Scientist: The target is a DUF2285 domain-containing protein from Roseitalea: MRAYRDLAPTDEMLTGYDRRCFKLYIMLIDADDAGVPWDDSYPHLFDEPIGAHRQQAERRHRSHLHRARWMTAAGYRQLL

The starting nanobody, numbered sequentially along its chain: EVQLVESGGGLVQAGGSLRLSCVASGIGANVDAMAWYRQPPGNERDWVATILPSFTFYADSVKGRFTVSRDNAKNTLYLQMNSLEPEDTATYYCWDYTAKIWGQGTLVTVSS

All structures and changes in binding here are predicted, not measured.

The first mutant is F57L, in the binder's CDR2, where F57 rests against the target's S41 and H44. Would it hurt the binder's grip?

Colleague: Yes, it is predicted to weaken binding, so F57 stays. The mutant has no reliable placement on the target. Leucine probably cannot replace a flat ring against that histidine.

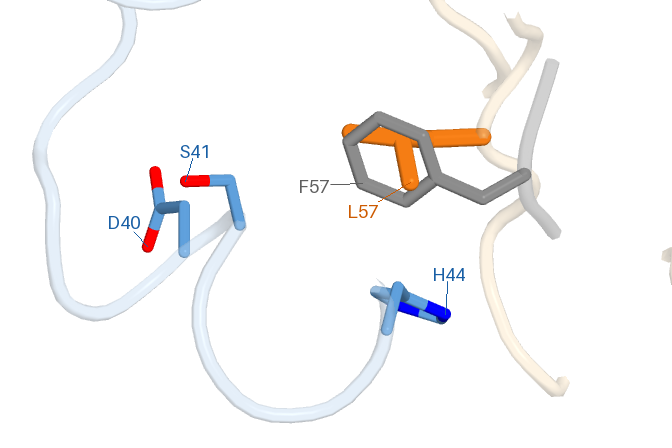
F57L near target D40, S41 and H44, with the old side chain gray, the new one orange and target residues blue. Dashes in these pictures mark polar contacts in a single prediction; the description keeps to bonds found in a majority of the models.

Scientist: The binder's A33, in CDR1, only grazes target A34. Is A33Y harmful or helpful to the complex?

Colleague: Harmful, by prediction, and it is dropped. The docking becomes uncertain, perhaps because a bulky, rigid ring fits poorly at this edge.

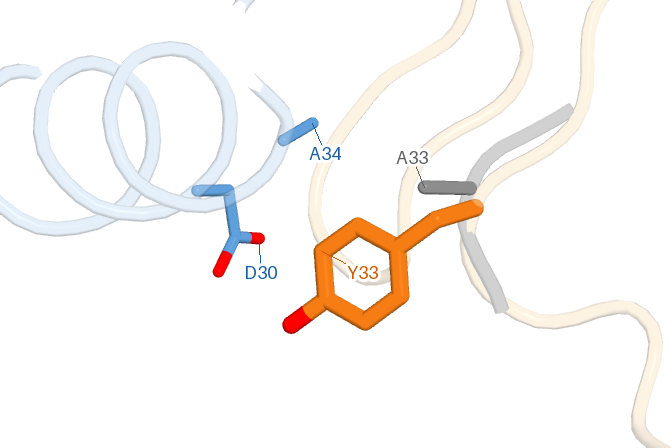
A33Y beside target D30 and A34.

Scientist: In CDR3, Y97 lies against target A34 and V36. What's the verdict on Y97L?

Colleague: Unfavorable: much weaker predicted binding, with no dependable pose. Leucine is hydrophobic too, but may lack the reach and breadth to cover that patch. Y97 stays.

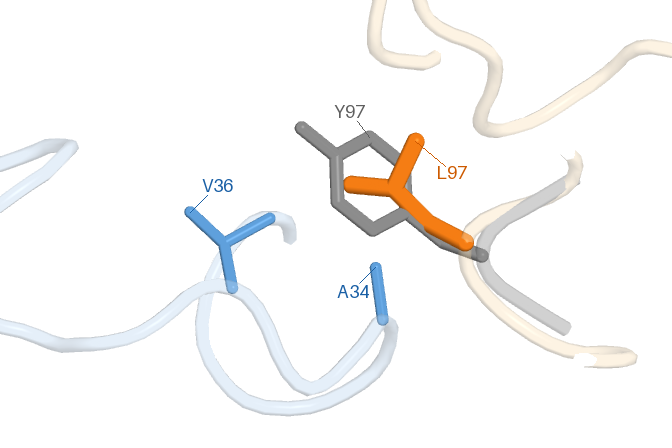
Y97L laid onto the earlier design's pose, with target A34 and V36.

Scientist: L52, in CDR2, nestles against target D30, A31 and V36. Which direction does binding move with L52I?

Colleague: Downward, in the prediction, so leucine remains. No convincing complex emerges. Isoleucine is the same size but branches nearer the backbone, which suggests that shape matters here.

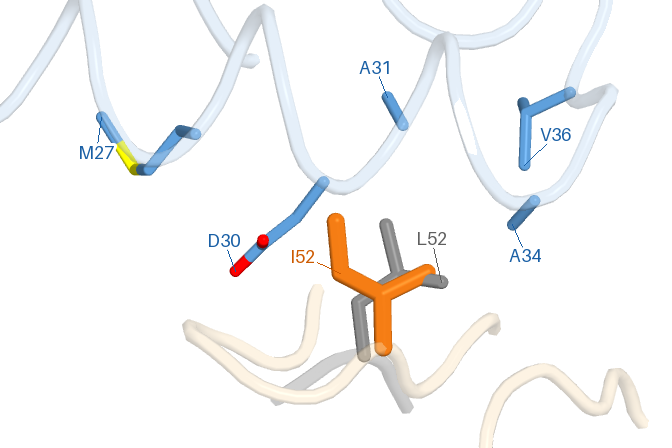
L52I among target M27, D30, A31, A34 and V36.

Scientist: Y58, also in CDR2, just brushes target H44. Does Y58V help or hurt?

Colleague: Neither; predicted binding is about the same, and the change is not kept. Valine also skims H44, while the binder's L52 loses contact with target D30. The ring at 58 seems to contribute little.

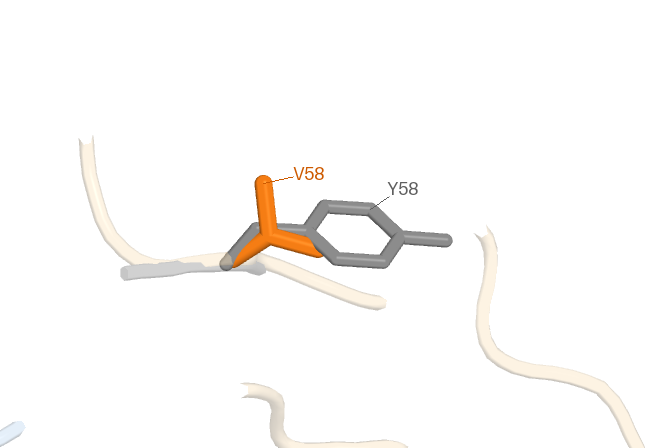
Y58V, with no target residue close enough to draw.

Scientist: The next mutant combines F55E and F57M. F55, in CDR2, touches target M27 and L45, and F57 meets S41 and H44. Is the pair an upgrade?

Colleague: No, a large predicted downgrade, so the starting design is still the best so far. The binding arrangement is unresolved. Burying a charge against methionine and leucine is probably costly, but a second ring also disappears, so neither change can be singled out.

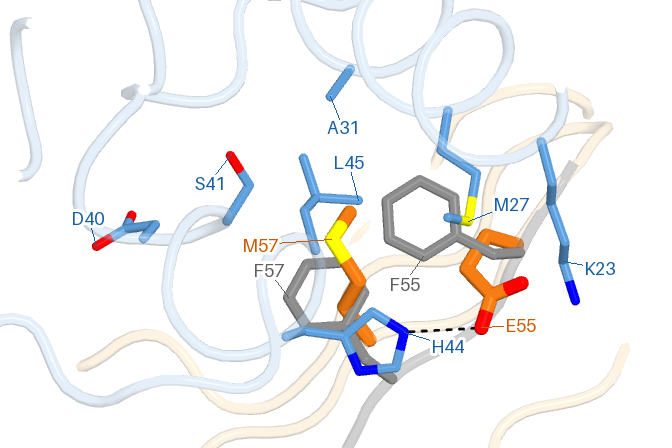
F55E and F57M with target K23, M27, A31, D40, S41, H44 and L45.

Scientist: P53, in CDR2, sits against target D30. Would P53I hurt the grip?

Colleague: No, it is predicted to improve it, giving a new best design so far. The backbone of I53 hydrogen-bonds to D30, plausibly through the amide hydrogen that proline lacks. The binder's S54 now packs against D30 too, though L52 loses that contact and Y97 leaves target A34.

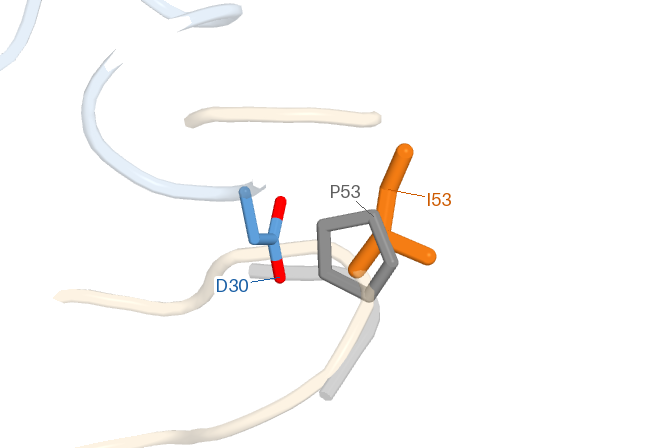
P53I beside target D30.

Scientist: With I53 in place, is F55W harmful or helpful? The phenylalanine covers target M27 and L45.

Colleague: Helpful, as modelled, and it is carried forward. Tryptophan keeps those contacts, extends to target D30, S41 and H44, and hydrogen-bonds to the backbone of M27. Its larger ring system probably fills the space better while offering an NH donor. The binder's L52 and Y97 recover their lost contacts, and S54 gives up its extra packing.

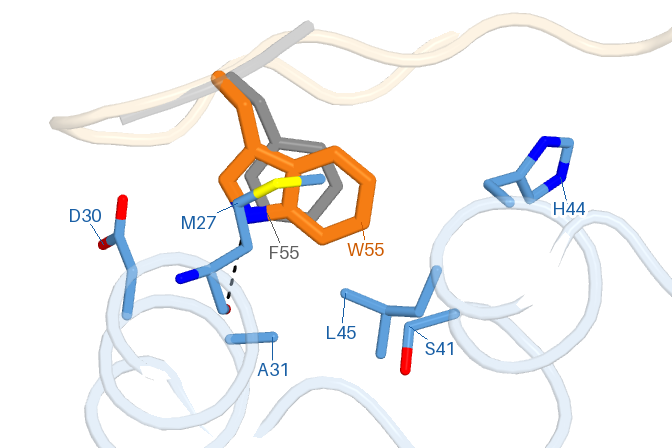
F55W among target M27, D30, A31, S41, H44 and L45.

Scientist: The binder's S54, in CDR2, hydrogen-bonds to target D30 through both backbone and side chain. What's the verdict on S54R?

Colleague: Unfavorable: far weaker computed binding, so serine stays. The mutant cannot be positioned with confidence. Arginine can pair with aspartate, but is probably too long to reproduce serine's close hydrogen bonding.

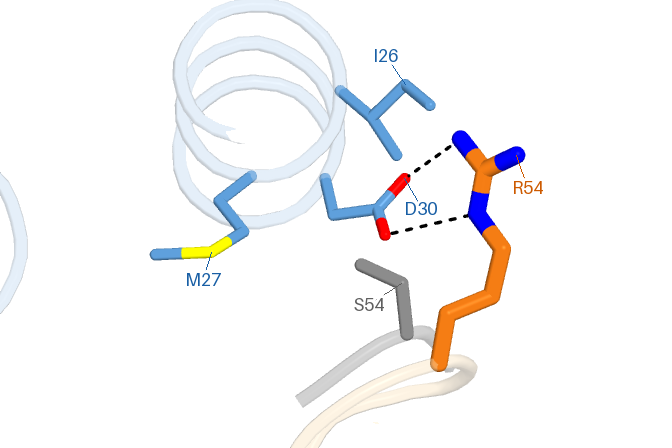
S54R near target I26, M27 and D30.

Scientist: Which way does binding move with Y58Q, given that tyrosine's light touch on target H44?

Colleague: Nowhere; the prediction stays essentially flat, and Y58 is retained. Glutamine makes the same faint contact, and the binder's Y97 slips off target A34. Position 58 appears too peripheral for polarity to matter much.

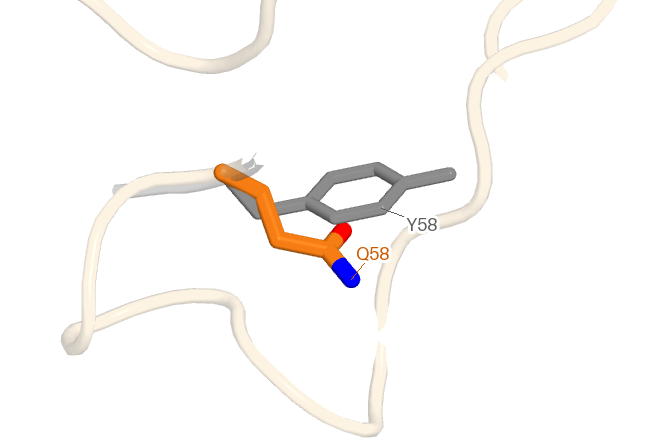
Y58Q, with no target residue near enough to show.

Scientist: Does L52F help or hurt? The leucine contacts target D30, A31 and V36.

Colleague: It hurts predicted binding badly and is discarded. There is no trustworthy pose to inspect, but a ring may crowd the site. With isoleucine also faring worse, the space seems to suit leucine's particular shape.

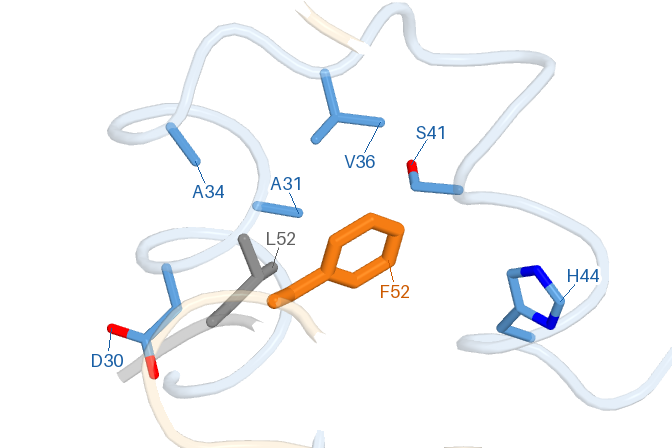
L52F amid target D30, A31, A34, V36, S41 and H44.

Scientist: Take A33S together with F57Y. The binder's A33 is at the fringe of target A34, and F57 leans on S41 and H44. Is that an upgrade?

Colleague: Yes, a predicted upgrade, and both changes join the best design so far. S33 still grazes A34, and Y57 keeps the ring against S41 and H44. Each adds a hydroxyl, which may suit partly exposed positions, but the contacts do not explain the gain, and neither change can take the credit alone.

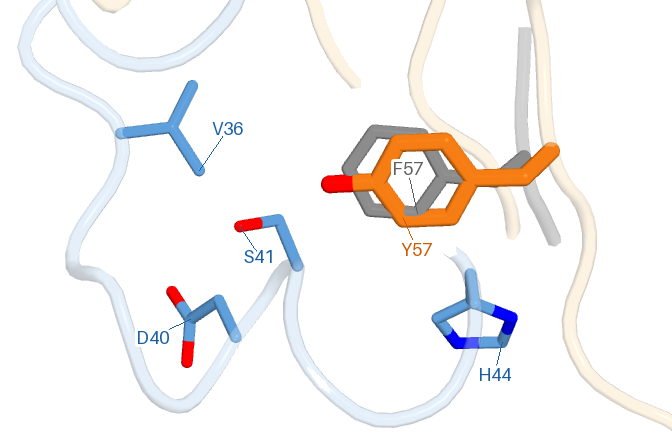
The F57Y change of the pair, with target V36, D40, S41 and H44.

Scientist: Would S54K hurt the grip, replacing the serine that hydrogen-bonds to target D30?

Colleague: Yes, predicted binding weakens sharply, and S54 stays. No clear docking is found. As with arginine, a complementary charge apparently cannot make up for a long side chain where a short one fits.

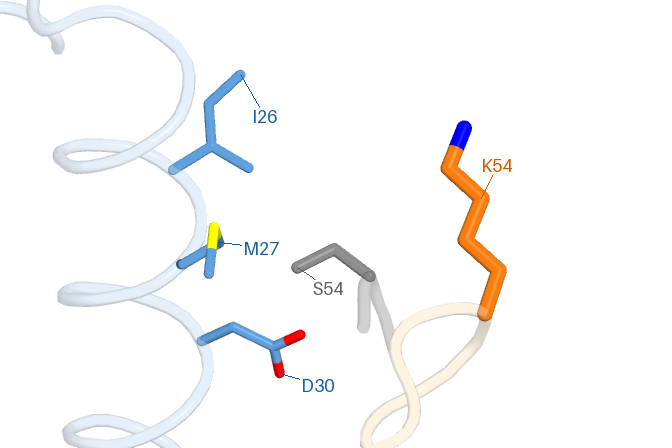
S54K laid onto the earlier design's pose, with target I26, M27 and D30.

Scientist: The binder's I53 engages target D30 through its backbone. Is I53L harmful or helpful?

Colleague: Very harmful, by prediction, so isoleucine is kept. The complex becomes ill-defined. Leucine has the same backbone donor, so that hydrogen bond cannot be the whole story. Isoleucine's branching near the backbone may help hold the loop in shape, as proline's ring might.

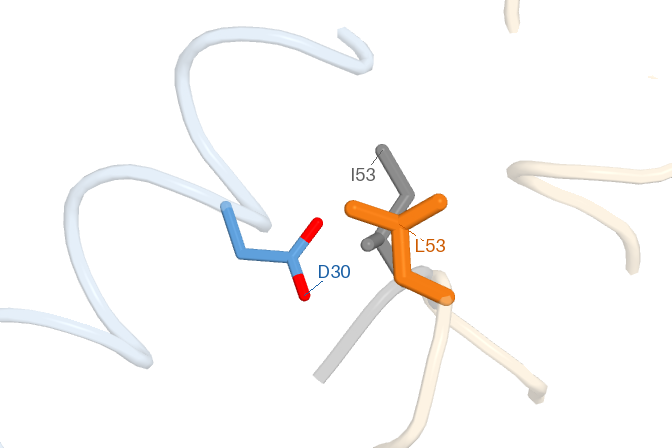
I53L laid onto the earlier design's pose, beside target D30.

Scientist: What's the verdict on W55F with Y58I? W55 spans target M27, D30, S41, H44 and L45 and hydrogen-bonds to the M27 backbone, while Y58 hardly reaches H44.

Colleague: Unfavorable: weaker predicted binding, and neither is adopted. F55 touches M27, D30 and L45 but loses the hydrogen bond and the reach to S41 and H44. I58 stays marginal. Losing tryptophan is the likelier cause, since F55W helps on its own and other changes at 58 are neutral.

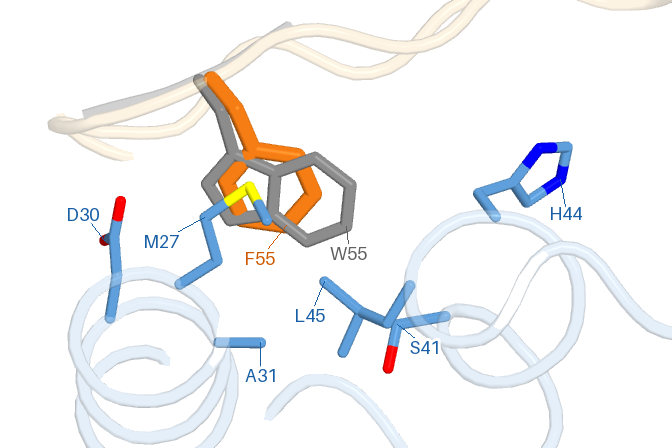
The W55F change of the pair, with target M27, D30, A31, S41, H44 and L45.

Scientist: Where does binding go with L52F plus Y57R? L52 fits against target D30, A31 and V36, and Y57 against S41 and H44.

Colleague: Steeply downward, as computed, so both are left out. The pose is unreliable. L52F is already very damaging alone and could account for this, so we learn little about arginine at 57.

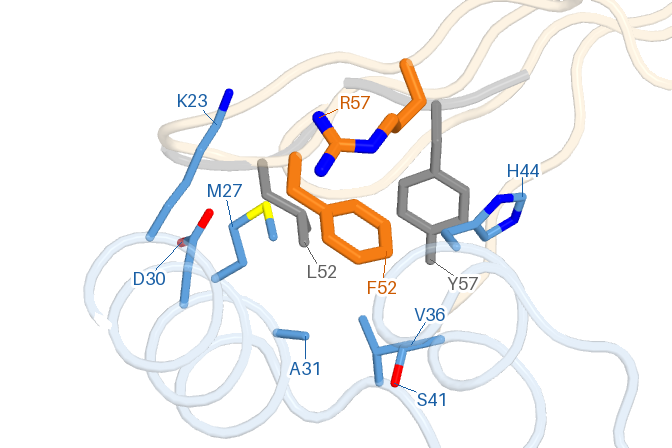
L52F and Y57R with target K23, M27, D30, A31, V36, S41 and H44.

Scientist: The binder's S33 makes only glancing contact with target A34. Does S33R help or hurt?

Colleague: Neither; predicted binding holds about level, and serine stays. Arginine forms salt bridges with the target's D30 and D33 and packs against its D33 and A34, while the binder's L52 loses target V36. That loss, or the cost of stripping water from the charges, may cancel the gain.

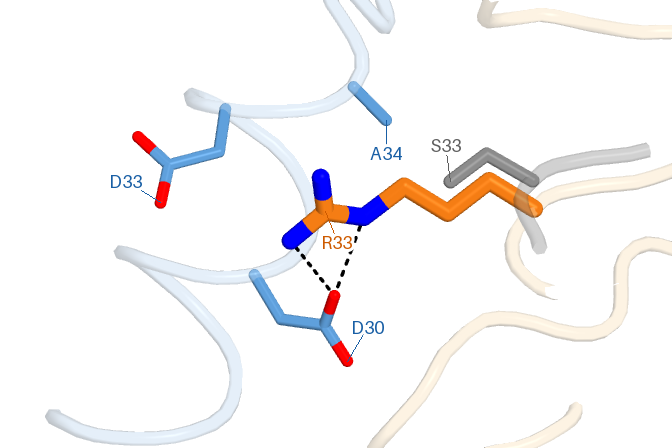
S33R with target D30, D33 and A34.

Scientist: Which design is best overall?

Colleague: The one carrying A33S, P53I, F55W and F57Y. It is predicted to bind far better than the start, with a confidently modelled interface: EVQLVESGGGLVQAGGSLRLSCVASGIGANVDSMAWYRQPPGNERDWVATILISWTYYADSVKGRFTVSRDNAKNTLYLQMNSLEPEDTATYYCWDYTAKIWGQGTLVTVSS

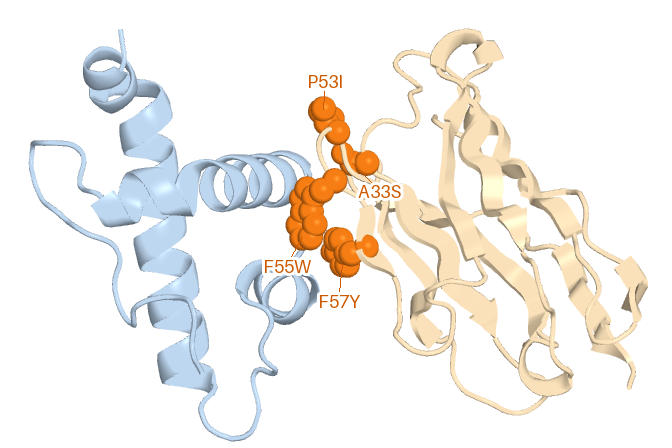
The whole final complex, with the target pale blue, the binder pale orange and the side chains that differ from the start as orange spheres.

Scientist: So what does this target want from a binder?

Colleague: The predictions favor a closely fitted CDR2 against the target's mostly helical surface. Target D30 takes hydrogen bonds from the binder's backbone at 53 and 54 and from a small serine at 54, with isoleucine preferred at 53. Tryptophan at 55 reaches from target M27 across to H44 and L45. Leucine at 52 fits against D30, A31 and V36, and an aromatic ring at 57 suits S41 and H44. The binder's Y97 covers target V36, and its framework W47 adds contact with H44.

They disfavor long, positive side chains at 54, isoleucine or phenylalanine at 52, tyrosine at 33, and leucine at 53, 57 or 97. Position 58 tolerates valine or glutamine without benefit, and salt bridges from 33 bring no net predicted gain. Shape and well-placed hydrogen bonds appear to count for more here than added charge.